The target is a Mov34/MPN/PAD-1 family protein from Pseudoalteromonas, possibly a single domain of it, and the starting design is a 64-residue minibinder.

Target sequence: MMNNEEIVFRDKSGQLVVIEPIVVGKLLSYRQMNPLAAEAGGVLIGERRGGHIVICDISEPGPGDHQTRYCVNRKGPHHQQKVMTAFKSSNGHLQYIGEWHTHPEDIPSPSSIDVNSWRGSIHTPHSMVVMIIGRRNIWIGTIFRKVITVFKAIN

Starting design: MDFDEFEEEVQKMSIEELEELLKQYKEMLKNMGPKDSPEERKRLVIQYRYLYQLLPFKINMERR

Computed backbone of the complex, before any changes:
């Protein structure tokens, strides 16, 4: 049976990030499991609940994006279109909350390129989730005002 | 202004314009009181929520 359970992550302060089961399944399907697999990525869609975050959907690679084994550029219009559809259908409760991409290694961690790219967003008014999917593990952090807070799975 | 008109207008704005507009919406909501229409408050809340997520989307997707 495929794993359809949510994954719960927690930081040192007790903040939670929850990945809903359907989202877990989608993210795992993009793992780079062979030498030719392209890096995948998209945006995270979810709800903010009193400092906690629930990831309810993702956008996925599609037309207009550029993918190689080592990068994904989220150029296609479908990313914003999916965010807008979620926002409208939820009366503003579902929002763009961050981004995800894959790494080809088993246990992912952000590269200096990842960190520098994330920190370049100095005008972001609230925390954003940053997620990396490896072959055997998921790395999650949030970034706010250039400070990265790392989360650990607790279930 | 209906939401589609609002969306069309704010999509044209620069990041700097969106930052200022977000501040203005926060102030308008803060300054509303019991004499203001509940319907007007609801409309402003949804517009504020849209700006709240649009700004980081533009920063992260357009500046990178």
């Amino acid at each position: 049976m495929m794993n359809n359970e949510e994954i719960v992550f927690r930081d040192k302060s007790g903040q939670l990030v929850v990945i809903e089961p359907i989202v877990v399944g989608k993210l795992l399907s993009y793992r780079q499991m062979n030498p030719l697999a392209a890096e995948a990525g998209g945006v995270l869609i979810g709800e903010r609940r009193g400092g906690h975050i629930v990831i309810c959907d993702i956008s996925e690679p599609g037309p207009g994006d550029h993918q190689t084994r080592y990068c994904v550029n989220r150029k296609g219009p479908h990313h914003q279109q999916k965010v807008m559809t979620a926002f409208k259908s939820s009366n503003g409760h579902l929002q763009y909350i961050g981004e995800w991409h894959t790494h080809p290694e088993d246990i992912p961690s952000p590269s200096s390129i990842d960190v520098n790219s994330w920190r370049g967003s100095i005008h972001t008014p609230h925390s954003m989730v940053v997620m990396i999917i490896g072959r055997r593990n998921i790395w999650i952090g949030t970034i706010f005002r250039k400070v990265i807070t790392v989360f650990k799975a607790i279930n | 202004m209906d939401f589609d008109e609002f969306e069309e207008e704010v999509q044209k704005m620069s990041i700097e314009e969106l930052e200022e507009l977000l501040k203005q919406y926060k102030e308008m909501l803060k300054n509303m009181g019991p004499k203001d229409s509940p319907e007007e408050r609801k409309r402003l809340v949804i517009q504020y929520r849209y700006l709240y997520q649009l700004l980081p989307f533009k920063i992260n997707m357009e500046r990178r």

All structures and binding effects described here come from computation, not experiment.

The binder lays its third helix across the target. Its Ile46, Arg49, Tyr50 and Gln53 gather around target Phe87, its Pro56 and Phe57 meet target Tyr96, and its Tyr52 and Leu55 lie along the target's Pro125–His126 loop. The first helix adds salt bridges from Asp4 and Glu7 to target Lys88. Each trial is compared with the parent sequence, the best design so far. Substitutions always refer to the binder.

## Trial 1

What does Glu7Ala + Glu19Arg + Tyr52Lys do to the starting design?

Result: It is predicted to impair binding, and no reliable pose emerges. Glu7 paired with target Lys88, Tyr52 packed and hydrogen-bonded at target His126, and Glu19 only grazed target His123. Losing the salt bridge or the ring could matter, but the effects cannot be separated.

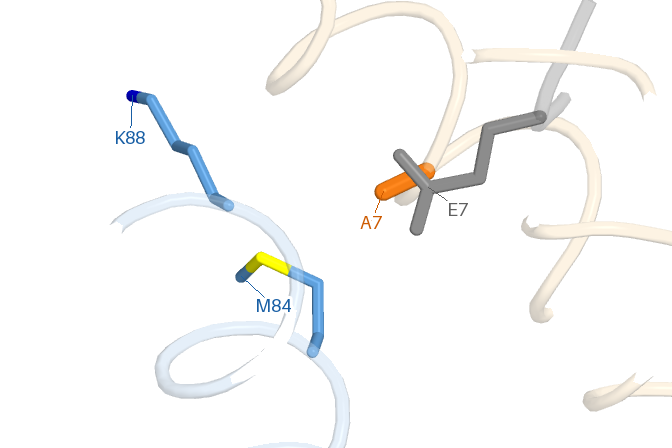
Glu7Ala near target Met84 and Lys88, with the old side chain gray, the new one orange and target residues blue. These views use one predicted model apiece and draw its polar contacts as dashes; a bond that most other predictions lack is treated as absent in the text.

## Trial 2

How does Arg49Tyr fare on its own?

Result: Affinity is expected to fall, and the binder's placement becomes uncertain. Arg49 lay against target Phe87. A rigid ring may fit there less well than arginine's flexible chain.

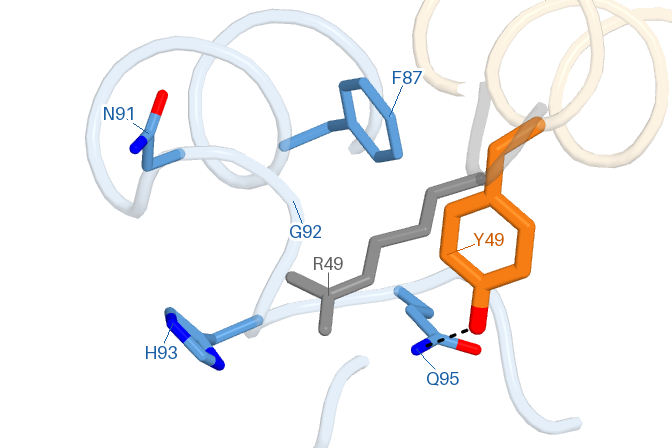
Arg49Tyr with target Phe87, Asn91 and Gln95.

## Trial 3

What follows from Phe3Leu + Arg49Lys + Arg63Glu?

Result: Binding is predicted to be greatly impaired, with no dependable pose. Phe3 and Arg49 both covered target Phe87, whereas Arg63 hardly reached target His123. Shrinking two neighbors of Phe87 is a plausible cause.

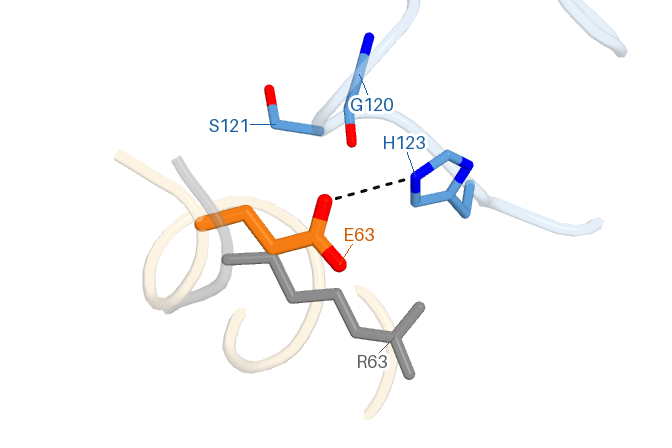
Arg63Glu beside target Gly120, Ser121 and His123.

## Trial 4

What is the effect of Gln53Leu?

Result: A large loss of affinity is expected, and the complex cannot be modelled confidently. Gln53 packed against target Phe87, Gln95 and Tyr96 and hydrogen-bonded to the Tyr96 backbone. Leucine is similar in size but has no amide, suggesting that this site needs a polar partner.

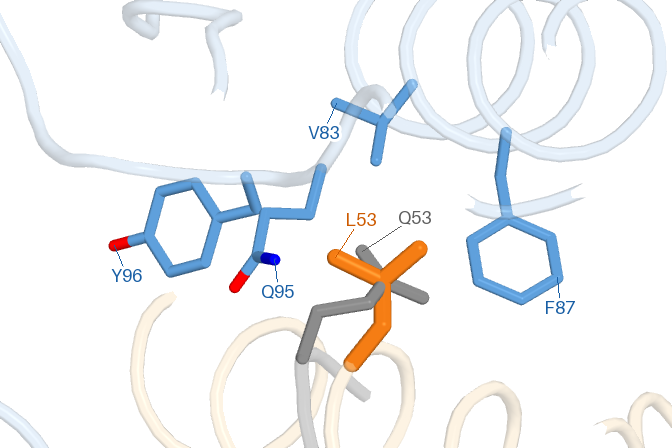
Gln53Leu among target Val83, Phe87, Gln95 and Tyr96.

## Trial 5

How does Glu19Lys + Tyr52His + Gln53Ile compare?

Result: The combination is predicted to impair binding and yields no reliable pose. Like leucine, isoleucine cannot supply the side-chain bond to target Tyr96. The smaller ring at target His126 may contribute too, while position 19 had little contact to lose.

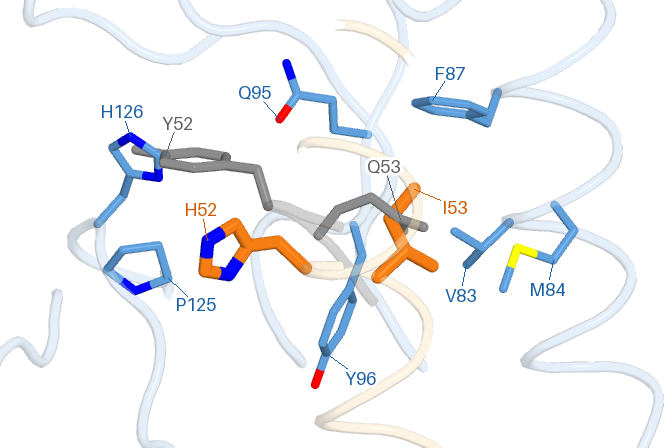
Gln53Ile and Tyr52His with target Phe87, Tyr96 and His126.

## Trial 6

What happens with Leu22Phe + Asn60Leu + Arg63Glu?

Result: These substitutions are expected to reduce affinity. Leu60 packs against target Tyr96 but lacks asparagine's hydrogen bonds to that residue and Ser121, a likely cost. Phe22 keeps the contact with target Pro125 while Leu55 loses it, and Glu63 now touches target Ser121.

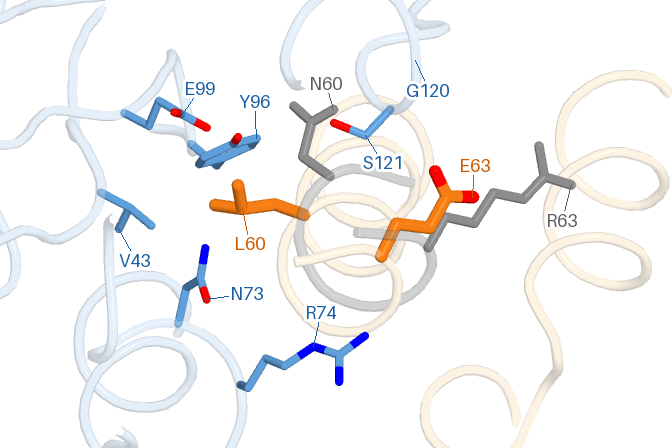
Asn60Leu and Arg63Glu near target Tyr96, Glu99 and Ser121.

## Trial 7

What does Ile46Leu + Tyr50His + Tyr52Leu do?

Result: Predicted binding weakens, and the pose is uncertain. Ile46 and Tyr50 covered target Phe87, Tyr50 also met target Met84, and Tyr52 rested on target His126. Replacing both tyrosines with smaller residues may leave too little packing surface.

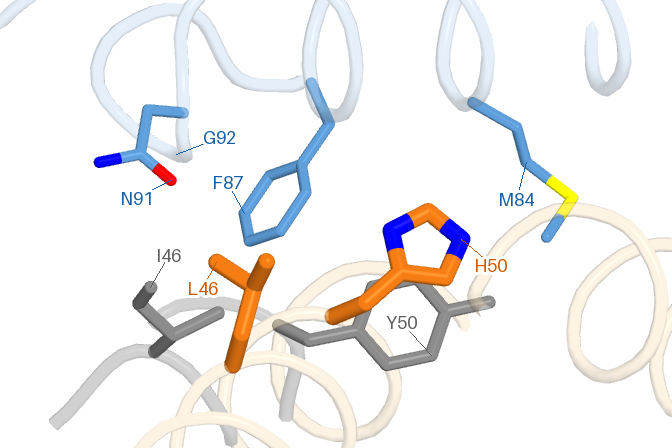
Tyr50His and Ile46Leu with target Met84, Phe87 and Asn91.

## Trial 8

What comes of Ile46Leu + Glu62Leu + Arg64Glu?

Result: The set is predicted to improve binding and becomes the parent sequence. Leu46 preserves the packing on target Phe87, and Leu62 brushes target Gln80. Arg64 bonded to target Glu99 and Ser117 but sat near the like charge of target Arg74; Glu64 instead forms a salt bridge with target Lys75. A better charge match is plausible, though no substitution is isolated.

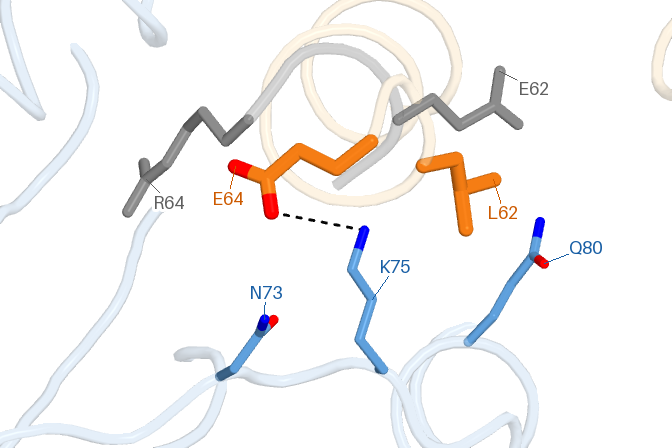
Arg64Glu and Glu62Leu near target Lys75 and Gln80, with the old binder laid onto the new pose.

## Trial 9

How does Tyr52Lys + Gln53Ala + Met61Val affect the parent sequence?

Result: Lower affinity is expected. Lys52 leaves target His126, and Ala53 retains only target Phe87, losing the hydrogen bond to Tyr96. Val61 keeps methionine's packing on target Val43, Arg74 and Tyr96 and adds a backbone bond to Lys75, so the first two substitutions look more responsible.

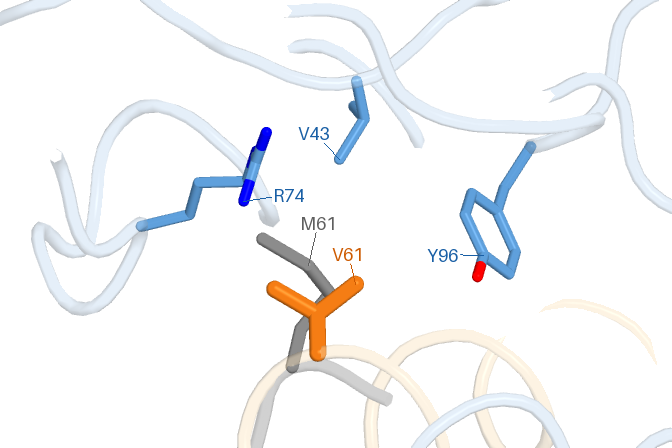
Met61Val against target Val43, Arg74 and Tyr96.

## Trial 10

What does Glu7Thr do alone?

Result: It is expected to enhance affinity and is carried forward. Thr7 still packs on target Met84 but gives up the salt bridge to target Lys88. That bridge appears dispensable, although the contacts do not explain the gain.

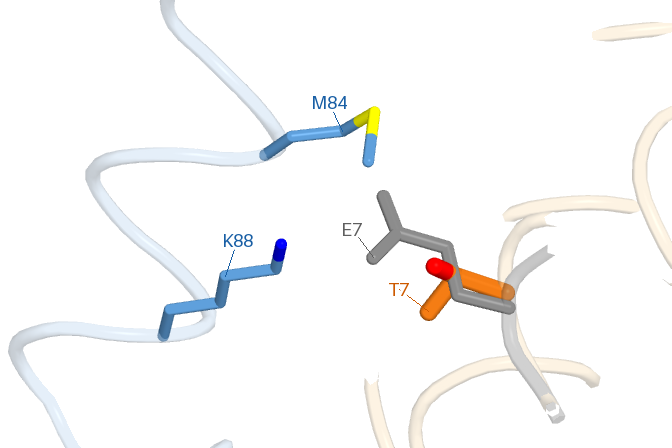
Glu7Thr beside target Met84 and Lys88.

## Trial 11

What is the outcome of Thr7Ala + Met13Phe + Gln53Ala?

Result: Predicted binding deteriorates sharply, leaving no trustworthy pose. Met13 had no stable target contact, and Thr7 touched target Met84. Given trial 4, removing the Gln53 bond to target Tyr96 is the leading suspect.

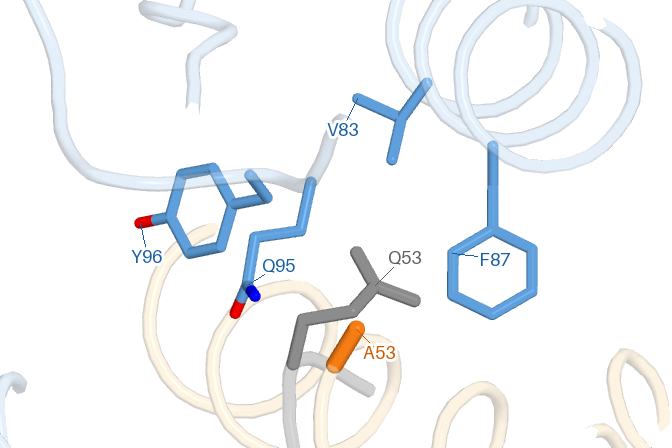
Gln53Ala with target Phe87, Gln95 and Tyr96.

## Trial 12

How does Phe6Leu + Tyr52Gln + Pro56Met perform?

Result: It is predicted to impair binding. Gln52 loses both the packing and the hydrogen bond at target His126. Met56 keeps target Tyr96, Thr124 and Pro125 but misses Met128, which compact proline reached. Position 6 makes no lasting target contact either way, so a poorer fit along this loop is the likelier explanation.

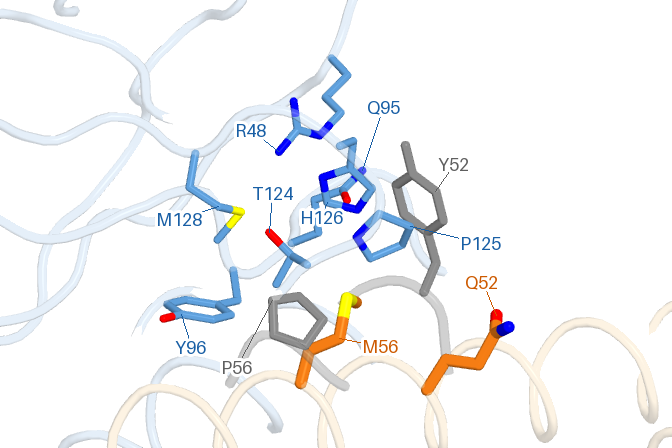
Pro56Met and Tyr52Gln near target Tyr96, His126 and Met128.

## Trial 13

What results from Tyr50Phe + Leu55Ile + Pro56Leu?

Result: Affinity is expected to drop steeply. Phe50 keeps target Phe87 and adds Met84, but Ile55 lets go of target Pro125, and Leu56 loses Pro125 and Met128. Tyr52 also stops packing on target His126. These two hydrophobic replacements seem to have the wrong shape for the loop.

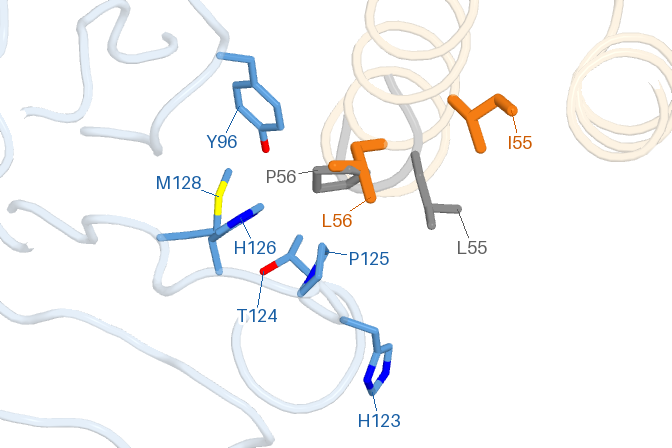
Pro56Leu and Leu55Ile with target Tyr96, Pro125 and Met128.

## Trial 14

What does Gln53Ala do by itself?

Result: It is predicted to impair binding severely, and no credible pose remains. Alanine cannot make glutamine's side-chain bond to the target Tyr96 backbone and offers less surface to Phe87 and Gln95. This substitution could account for trial 11 unaided.

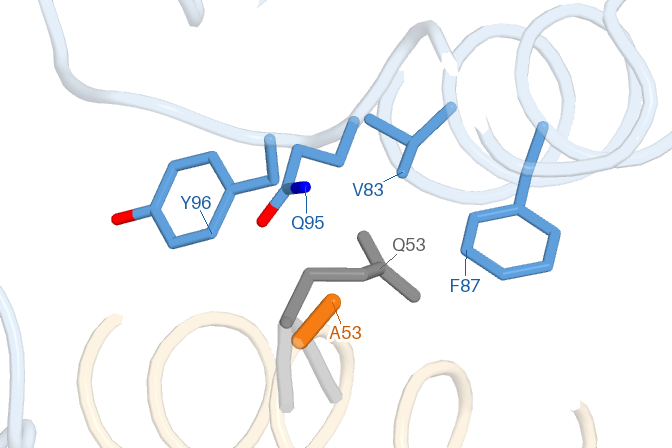
Gln53Ala among target Val83, Phe87, Gln95 and Tyr96.

## Trial 15

How does Tyr52Arg + Gln53Glu + Leu55Lys turn out?

Result: Expected affinity falls markedly, and the placement is unreliable. Charges replace neutral residues that met target His126, Tyr96 and Pro125, respectively. Glutamate has glutamine's shape but, when ionized, cannot donate a hydrogen bond. Burying these charges is probably costly as well.

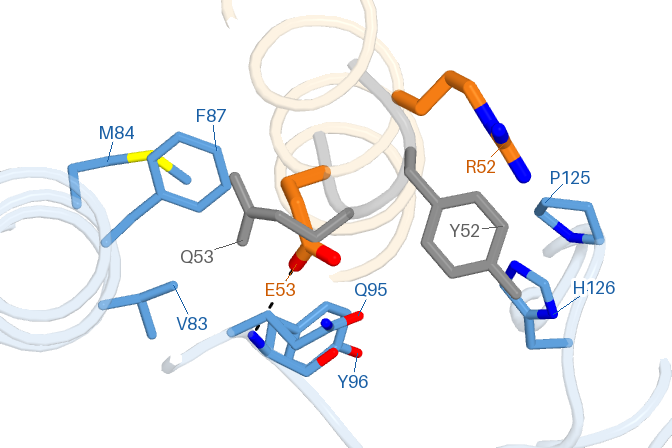
Gln53Glu and Tyr52Arg near target Tyr96, Pro125 and His126.

## Trial 16

What happens with Tyr52Trp + Phe57Leu + Leu62Pro?

Result: A large impairment of binding is predicted, and the binder shifts. Trp52 trades target His126 for Thr124 and Pro125. Leu57 keeps target Gln80 and Tyr96 and adds Val83, while Pro62 loses a faint contact with Gln80. The bulkier ring or a proline-distorted helix could explain the shift.

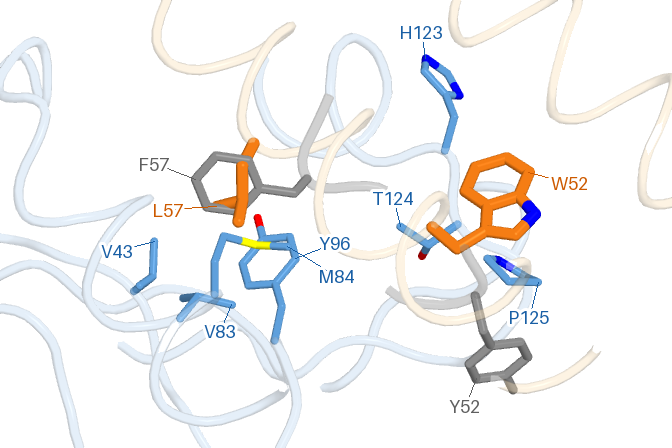
Phe57Leu and Tyr52Trp with target Val83, Tyr96 and Pro125.

## Trial 17

What is the effect of Leu22Met + Ile59Leu + Arg63Tyr?

Result: The set is expected to reduce affinity greatly. Where arginine only skimmed target Gly120, Tyr63 packs into a patch including target His101 and Trp118 and hydrogen-bonds to Val72 and Glu99. Leu59 moves from target Thr124 to Ser121, and Met22 grazes target His123. The pose changes, however, separating Gln53, Pro56 and Met61 from target Gln95, Met128 and Val43, respectively. The new contacts may come at the expense of more valuable ones.

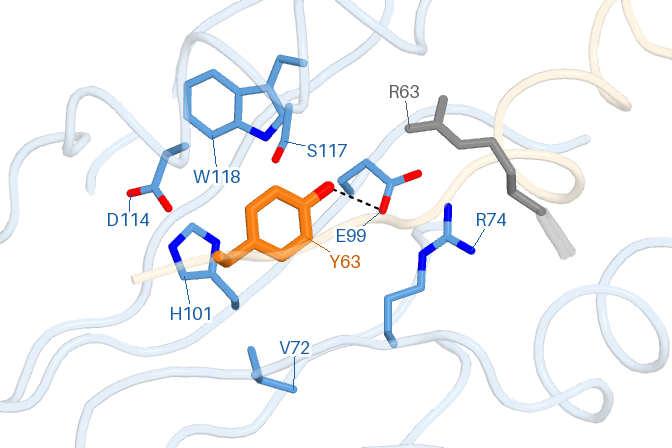
Arg63Tyr near target Val72, Glu99, His101 and Trp118, with the old binder laid onto the new pose.

## Trial 18

What does Lys30Glu + Met61Ile + Arg63Gly do?

Result: Binding is predicted to improve, making this the parent sequence. Ile61 keeps target Val43 and Arg74 and adds Tyr96, and the backbones of Ile61 and Leu62 hydrogen-bond to target Lys75. Gly63 lightly touches Lys75, while position 30 stays off the interface. Glycine may let the tail settle closer, but the credit cannot be divided.

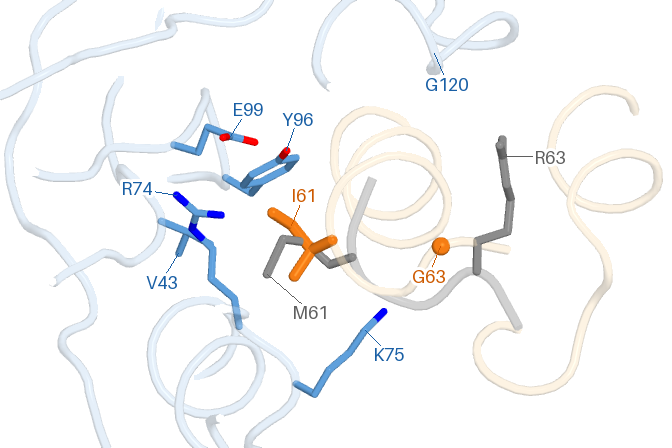
Met61Ile and Arg63Gly with target Val43, Arg74, Lys75 and Tyr96.

## Trial 19

How does Gly33Thr + Arg43Lys + Gln53Ala compare?

Result: Much weaker binding is predicted. Binder positions 33 and 43 have no stable target contact before or after. Ala53 still touches target Phe87 and Gln95 but loses the bond to the Tyr96 backbone, again suggesting that packing cannot replace it.

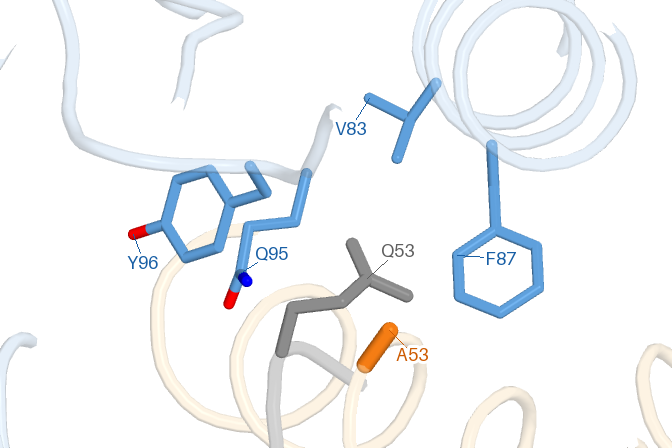
Gln53Ala beside target Phe87, Gln95 and Tyr96.

## The final design

The best design comes from trial 18 and carries Glu7Thr + Lys30Glu + Ile46Leu + Met61Ile + Glu62Leu + Arg63Gly + Arg64Glu. It is predicted to bind far better than the starting design, with a confidently modelled interface.

Final sequence: MDFDEFTEEVQKMSIEELEELLKQYKEMLENMGPKDSPEERKRLVLQYRYLYQLLPFKINILGE

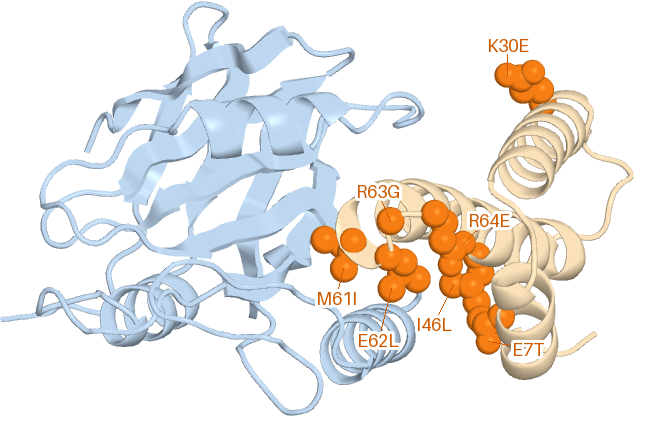
The final complex, with the target pale blue, the binder pale orange and side chains that differ from the start as orange spheres.

## What this target wants

The predictions most clearly favor glutamine at binder position 53, hydrogen-bonded to the backbone of target Tyr96. Leucine and alanine each greatly reduce expected affinity on their own. Around target Phe87, the favored packing comes from binder Phe3, Leu46, Arg49 and Tyr50, with tyrosine disfavored at 49. Threonine is preferred to glutamate at position 7, beside target Met84.

Along the target loop from Thr124 to Met128, the predictions favor binder Tyr52, Leu55 and Pro56. Near target Tyr96, they favor an aromatic Phe57 and a polar Asn60. Every trial replacing one of these lowered predicted affinity, though always alongside other substitutions.

The binder's tail appears more adaptable. Its favored form has a hydrophobic Ile61 against target Val43 and Tyr96, backbone bonds to target Lys75, a small residue at 63 and an acidic one at 64, although the Glu64 salt bridge is not among the final model's contacts. The predictions argue against replacing hydrogen-bonding amides with hydrocarbon, putting charges into the packed middle of the third helix, and adding bulk that wins local contacts while displacing the binder.